# Reshaping a minibinder against a Pseudomonas DUF6957 protein

The starting design was an 88-residue minibinder whose five helices lay across a broad surface of its target, a DUF6957 domain-containing protein from Pseudomonas.

Target: MNLADYISVLSDGEKIDGCELTTPDAVALARLHFPSRAYCLVTDWAILDLAVTTSQRKAITDRELIPALVYASTVIQDSKGRFASGDWVKTTLGVSYIHDCLFLTKNTVYVLMGAGRRLRTDLDTALSLC

Starting design: NNAAYFARNGGPPPAHRKKLIESLLDGDLAEQPDFYRDNYGGGSRELHRENKAFRKEYRAASSPEEKARLKKRMARIINRIKRKYASQ

Backbone model:
């Protein structure tokens, strides 16, 4: 693990806004767009764009995924109870990212609450985060 | 002993790493309840607490000099956690 790269994921990146709605309204937004999918509201989040090889990128896009995931240090609410309030989460690769705040994975829509960050990192760094 | 390996080396063991990499490519394999929590142990929980504390302090820092000091301190903290769990 490159220590500087690890610390950079915790501190650096482009600051971006996410969802400014109240918790009930954020849940309503997720249910409007994805009525049958689990939802998870997170704060203190970062979108990690993964530096991948050409071969890895092809494998990702062939599965209709994007080479990005979300690392969030705080779960607010998970519809299926998979994560307790205050837990951290590191998602699987995204399917899509819409409305500046809905990060869709295969099984979950993550609602990115408040301000967050976006940065590029490598796979080994992303796998090391906790 | 995935937790101790993770703390010592800053990442999962090679066989566990392969499983995690594969899960990023196959959504049906991943996003099982608590998958990432279940594959990270006590050293990872201690590091997570320090990650959150660092992020809070870093956001509150008012100068580039304080931010640099916080990064240096965090590097020492990560190395301390790695040493603490290396003897397992």
């Amino acid at each position: 693990m490159n220590l500087a790269d690890y610390i950079s994921v915790l501190s650096d990146g482009e600051k971006i806004d996410g969802c400014e709605l109240t918790t009930p309204d954020a849940v309503a937004l997720a249910r409007l767009h994805f009525p049958s999918r689990a939802y998870c509201l997170v704060t203190d989040w970062a979108i990690l764009d993964l530096a991948v090889t050409t071969s890895q990128r092809k494998a990702i896009t062939d599965r209709e995924l994007i080479p990005a995931l979300v690392y969030a240090s705080t779960v607010i609410q998970d519809s299926k109870g998979r994560f307790a309030s205050g837990d951290w989460v590191k998602t699987t690769l995204g399917v899509s990212y819409i409305h500046d705040c809905l990060f869709l994975t295969k099984n979950t829509v993550y609602v990115l609450m408040g301000a967050g960050r976006r940065l590029r990192t490598d796979l080994d760094t992303a796998l090391s985060l906790c | 002993n995935n937790a101790a390996y993770f703390a010592r080396n800053g990442g999962p063991p090679p066989a566990h790493r392969k499983k995690l990499i594969e899960s990023l490519l196959d959504g049906d394999l991943a996003e099982q309840p608590d998958f990432y929590r279940d594959n990270y142990g006590g050293g990872s929980r201690e590091l997570h607490r320090e990650n959150k504390a660092f992020r809070k302090e870093y956001r509150a820092a008012s100068s580039p000099e304080e931010k640099a000091r916080l990064k240096k301190r965090m590097a020492r903290i990560i190395n301390r956690i790695k040493r603490k769990y290396a003897s397992q």

All structures and effects described here are model predictions, and none was checked by experiment.

The binder's helices 4 and 5 covered the target's N-terminal helix, setting N51, F54, M74 and I78 against a patch formed by the target's L3, Y6, I7 and L10. The binder's F6, Y40, S44, L47 and H48 surrounded the target's last residue, C130. Helix 3 ran along the target loop bearing R82, W88 and K90, while helix 2 reached the target's R63 and D124.

## 1. P33R and R59E

The first variant changed P33 in helix 3, which rested against the target's R82, and R59 in helix 4, which formed a salt bridge with the target's D44. Predicted binding improved, and both mutations were carried forward.

R33 lay against the target's F83, D87 and W88, pairing with the aspartate and hydrogen-bonding to the tryptophan's backbone. E59 gave up the old salt bridge and only grazed the target's K15. The richer contacts suggest that R33 drove the gain, but neither mutation was made alone.

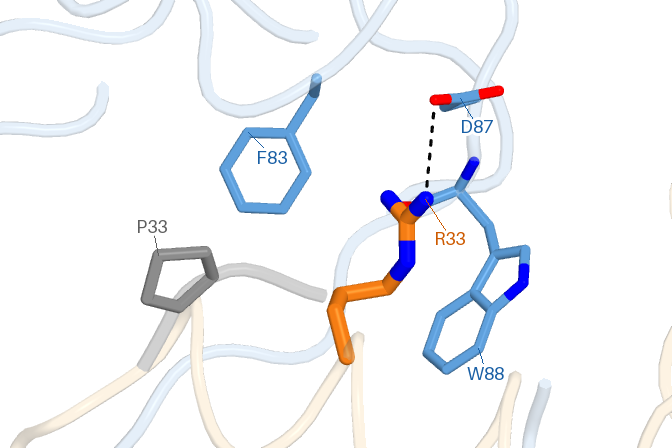
P33R beside the target's F83, D87 and W88, with the old binder laid onto the new pose, the old side chain gray, the new one orange and target residues blue. Dashes in these pictures mark polar contacts in a single prediction; the description keeps to bonds found in a majority of the models.

## 2. Q32W and R55S

The binder's Q32, in helix 3, only brushed the target's K90. R55, in helix 4, contacted the target's L10 and formed a salt bridge with D44, close to the like-charged R117. With both replaced, predicted binding was about unchanged, and neither mutation was kept.

W32 leaned on the target's K90 and L127, while S55 retained only a hydrogen bond to the backbone of its L10. A gain may have offset a loss, or both changes may have mattered little.

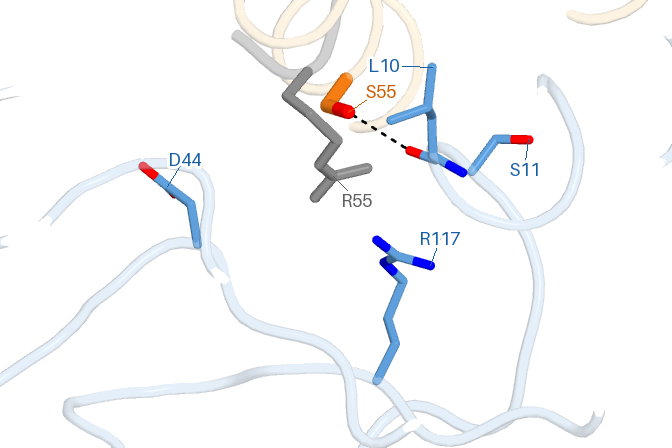
R55S with the target's L10, S11, D44 and R117.

## 3. A75V

In helix 5, A75 sat against the target's L3. Valine was predicted to be harmless but no help, so alanine stayed. V75 touched the same leucine, while the binder's I78 lost contact with the target's I7. The extra bulk apparently found nothing more to cover.

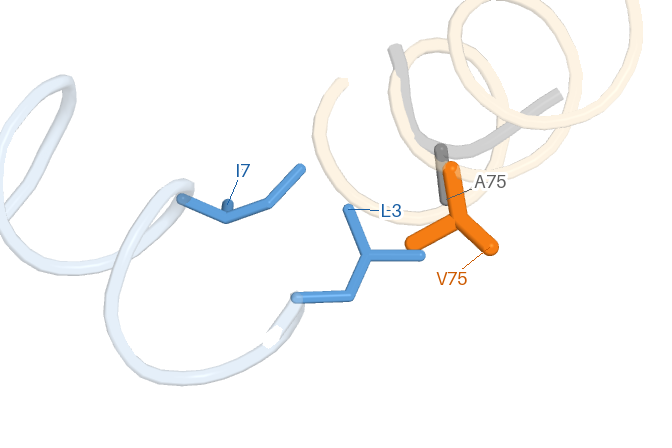
A75V near the target's L3 and I7.

## 4. S44V

S44, near the start of helix 4, touched the target's C130. Computed binding held level with valine, which was set aside. V44 also met C130, but that residue lost its contact with the binder's F6 and its hydrogen bond from H48. A more hydrophobic side chain seems merely to have rearranged the site.

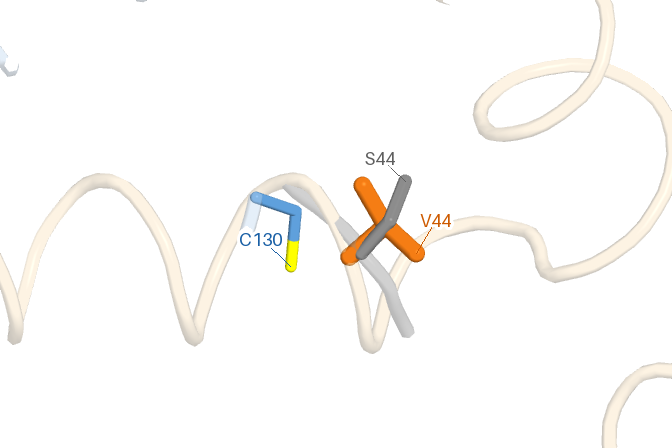
S44V beside the target's C130.

## 5. G43F

The neighbouring G43 had no steady contact with the target. With phenylalanine there, the binder was more likely to bind, by the model, and this became the best design so far.

The ring only skimmed the target's C130, which hardly explains the gain. Elsewhere some contacts went and others appeared, including the binder's I21 against the target's L127 and a backbone hydrogen bond from G10 to the target's M1. Glycine is a poor helix former, so replacing it may have steadied the start of helix 4.

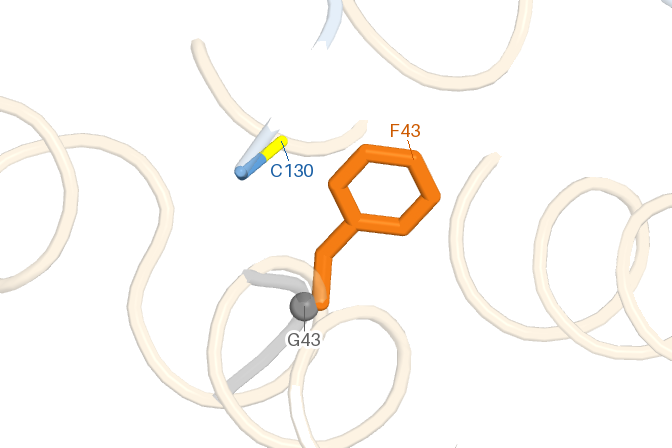
G43F with the target's C130.

## 6. I21F

I21, in helix 2, lay against the target's L123 and L127. Phenylalanine left predicted binding much as it was and was not adopted. The ring kept the target's L123 but traded L127 for Q56 and I60, probably exchanging one patch of buried surface for another of similar worth.

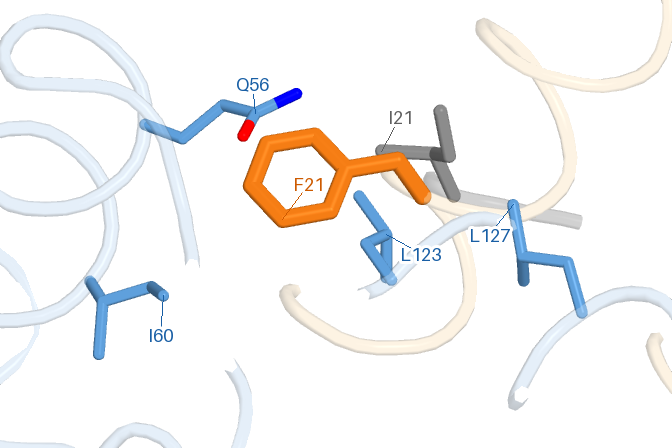
I21F among the target's Q56, I60, L123 and L127.

## 7. A75V

Valine was tried again at position 75, now with F43 present and the alanine still touching the target's L3. The predicted effect was neutral, and A75 remained. This time valine met the target's I7 instead, suggesting that either hydrophobic neighbour served about equally.

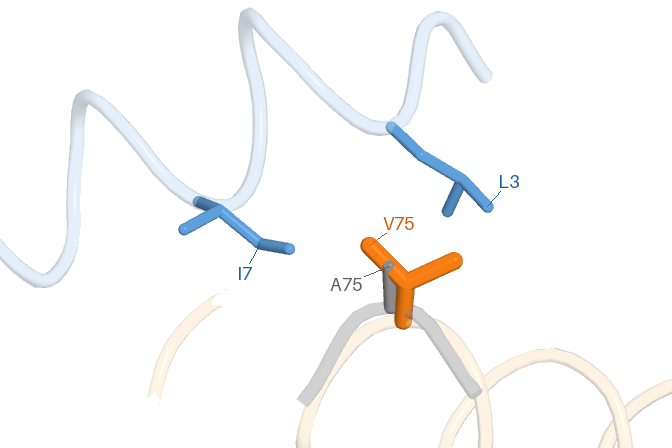
A75V in the design carrying F43, with the target's L3 and I7.

## 8. K52L

K52, in helix 4, donated a hydrogen bond to the backbone of the target's G86. Computed binding scarcely moved with leucine, so lysine was retained. L52 could not make that bond and rested on the target's S73. The lysine had already changed partners since the starting design, which hints that it was never a firm anchor.

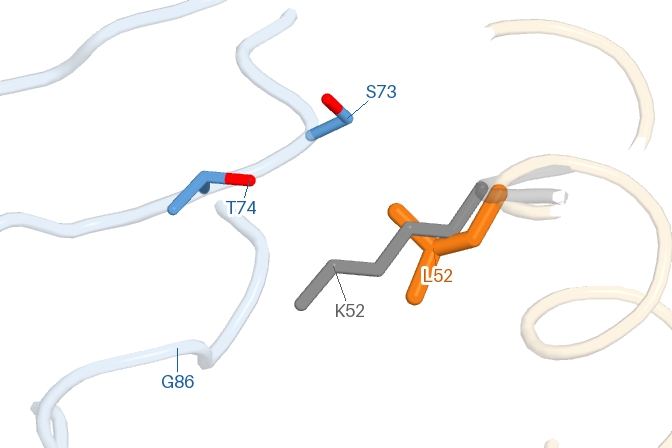
K52L near the target's S73, T74 and G86.

## 9. I21V

This variant shortened the binder's I21 by one carbon where it met the target's L123 and L127. Predicted binding was essentially unchanged, and isoleucine stayed. Valine hardly reached either leucine. Since both larger and smaller hydrophobic residues were tolerated, an exact fit here seems unimportant.

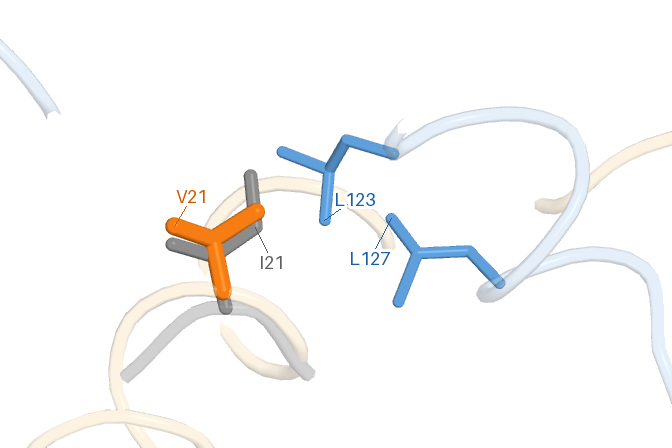
I21V facing the target's L123 and L127.

## 10. A30G

A30, in helix 3, made only glancing contact with the target's R82 and F83. Removing its methyl group was predicted to be harmless, though the mutation was not kept. Glycine still grazed the target's F83, and there was presumably little contact to lose.

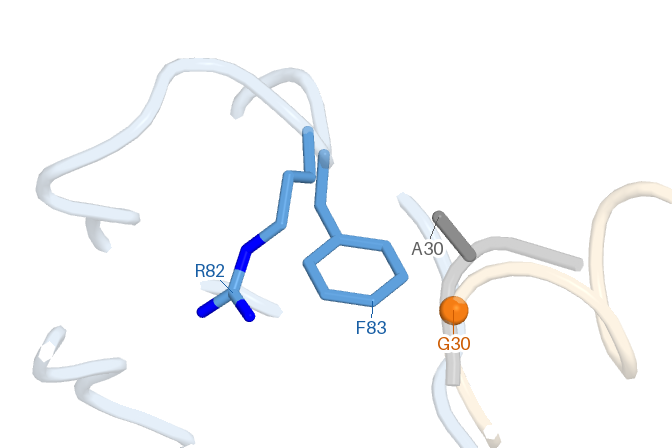
A30G beside the target's R82 and F83.

## 11. R33W

The binder's R33 lay against the target's F83 and W88, paired with its D87 and hydrogen-bonded to the backbone of its R82. The tryptophan variant was about as likely to bind, by the model, and arginine stayed.

W33 lost the salt bridge but still covered both aromatic residues and hydrogen-bonded to the backbone of the target's W88. Positive charge therefore looks dispensable. What the two side chains share, a broad flat group and a hydrogen-bond donor, may be what suits this loop.

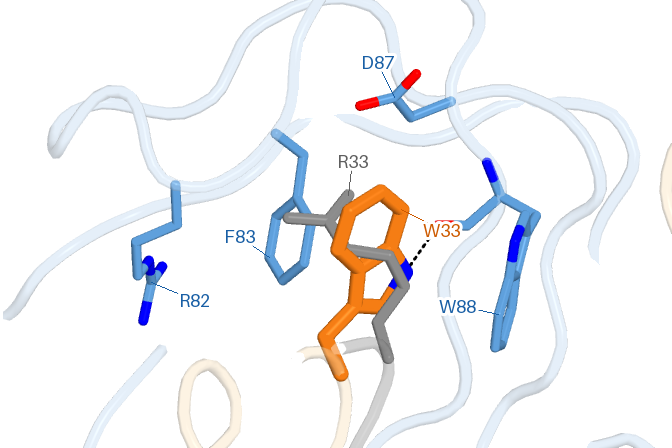
R33W with the target's R82, F83, D87 and W88.

## 12. S44D

In the best design so far, S44 had only slight contact with the target's C130. Aspartate had a neutral predicted effect and was not carried forward. D44 and H48 both settled against C130, while the binder's F6 lost touch with it. As with valine, contacts around the target's terminus seem to have shifted without net benefit.

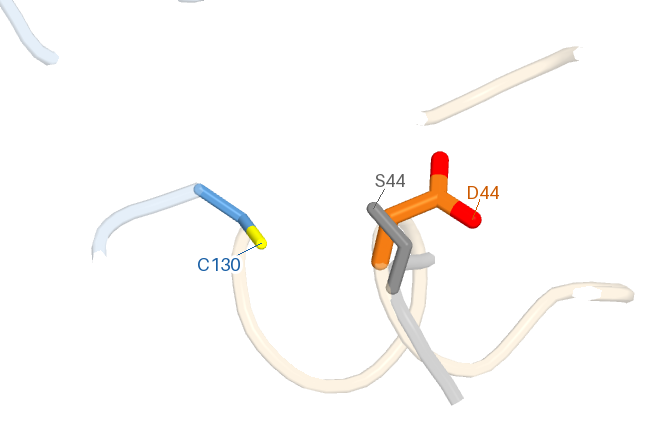
S44D next to the target's C130.

## 13. L24Q and H48V

L24, in helix 2, shared a backbone hydrogen bond with the target's L93. H48, in helix 4, shared one with the target's C130 and leaned on its W88. The double mutation left computed binding about the same, and both original residues stayed.

Q24 hydrogen-bonded to the target's backbone at T91 and L93 and touched T92, while V48 contacted the target's W88 and C130. The glutamine's bonds may only have repaid the cost of taking an amide out of water, though the two effects cannot be separated.

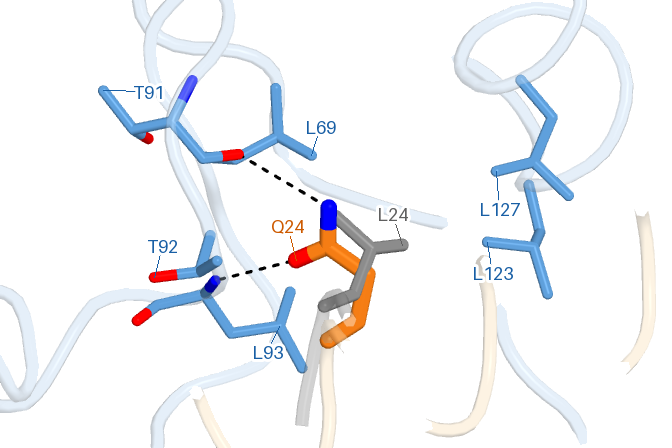
L24Q among the target's L69, T91, T92, L93, L123 and L127.

## 14. L29A

L29, at the start of helix 3, nestled among the target's F83, V89, K90, T91 and Y110. When it was cut back to alanine, computed binding went up, and the variant became the best design so far.

A29 touched only the target's T91, but helix 2 gained contacts: L24 now lay against the target's L69 and L93, and D26 against its R63. Leucine may have propped this part of the binder away from the surface. A side chain with many neighbours does not necessarily fit well among them.

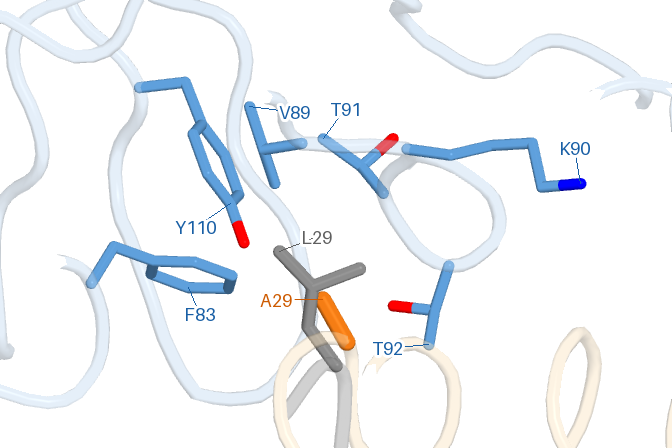
L29A with the target's F83, V89, K90, T91, T92 and Y110.

## 15. E59Q

The binder's E59 sat at the edge of the interface, just reaching the target's K15. Predicted binding was about unchanged with glutamine, so glutamate remained. Q59 hydrogen-bonded to the target's D44, a bond that was probably too exposed to add much. Negative charge did not appear necessary at this position.

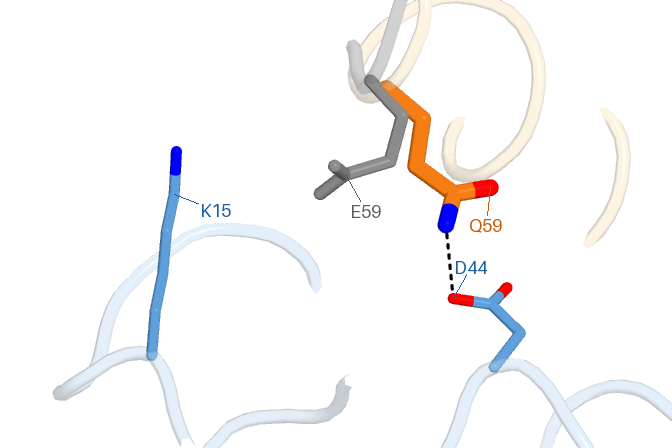
E59Q near the target's K15 and D44.

## 16. G11R and D28H

Two binder loop residues changed together: G11, which brushed the target's M1, and D28, which hydrogen-bonded to its N107. The pair was predicted to be neither helpful nor harmful and was set aside.

R11 only skimmed the target's M1 and S128, while H28 preserved the bond to N107 and also rested against it. The new side chains seem largely to have done what the old residues did.

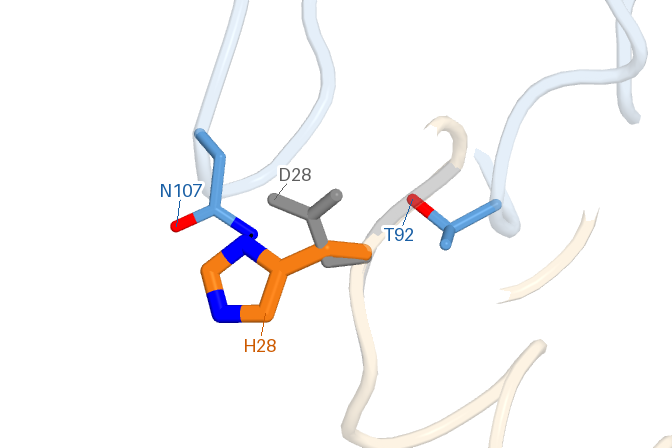
D28H beside the target's T92 and N107.

## 17. L24A

The binder's L24 now touched the target's L69 and L93, besides sharing a backbone hydrogen bond with the latter. Computed binding stayed about level with alanine, and leucine was retained. A24 lost the hydrophobic contacts but kept the backbone bond, which may be what matters here. This also makes the L24 side chain an unlikely sole explanation for the benefit of L29A.

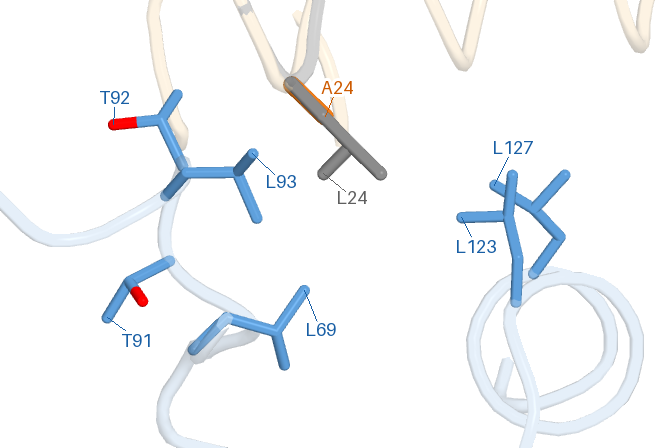
L24A with the target's L69, T91, T92, L93, L123 and L127.

## 18. R55K

The binder's R55 still hydrogen-bonded to the backbone of the target's L10 and paired with its D44, near R117. Lysine left the design about as likely to bind, by the model, and was not adopted.

K55 kept the salt bridge and the contact with L10, and hydrogen-bonded to the target's S73 and the backbone of D44. It too sat near the target's R117, so the balance of attraction and repulsion was probably similar.

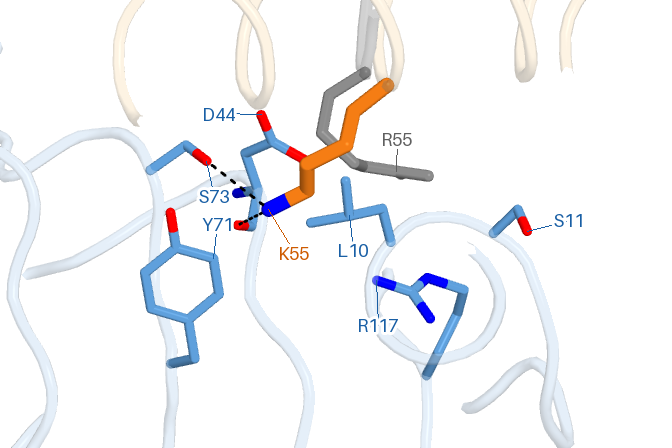
R55K among the target's L10, S11, D44, Y71, S73 and R117.

## The final design and what the target favors

The best design overall came from variant 14 and carried L29A, P33R, G43F and R59E. Its predicted binding was far better than that of the start, and its interface was modelled with confidence.

Final design: NNAAYFARNGGPPPAHRKKLIESLLDGDAAEQRDFYRDNYGGFSRELHRENKAFRKEYEAASSPEEKARLKKRMARIINRIKRKYASQ

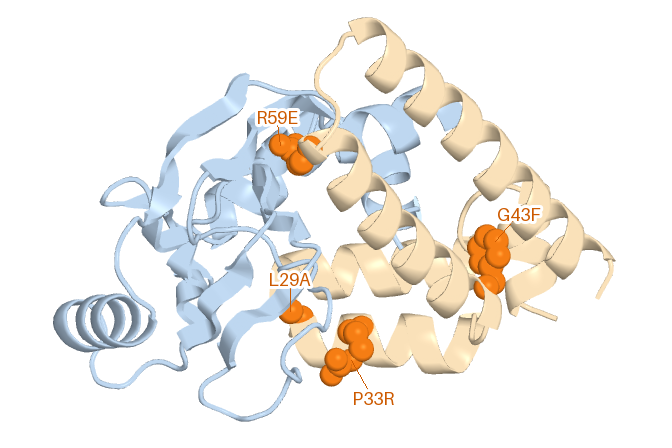
The final complex, with the target pale blue, the binder pale orange and the side chains that differ from the start as orange spheres.

The predictions favor a binder that covers several patches at once. In the final model, hydrophobic F54, M74 and I78 covered the target's N-terminal helix, N51 hydrogen-bonded to its Y6 and Y71, and the rings of F6, Y36, F43 and H48 surrounded its C130. The binder's R17, D26, R55 and K71 supplied charges complementary to the target's D124, R63 and K106, D44 and D12, respectively. Most of these positions were never varied, so their importance is inferred from the structure.

Among the positions tested, the predictions favor a small residue at binder position 29 and phenylalanine over glycine at 43. Position 33 appears suited to a large hydrogen-bond donor, arginine or tryptophan, lying against the target's F83 and W88. Binder positions 21, 24, 30, 44, 52 and 75 tolerated the replacements tried, as did 55 for lysine and 59 for glutamine.

No variant clearly reduced predicted binding, so the things to avoid are those the improvements removed: a bulky leucine at 29, glycine at 43, and the combination of proline at 33 with arginine at 59. Added contacts alone often brought no predicted gain, and the model seemed to favor side chains that let the binder as a whole settle onto the target.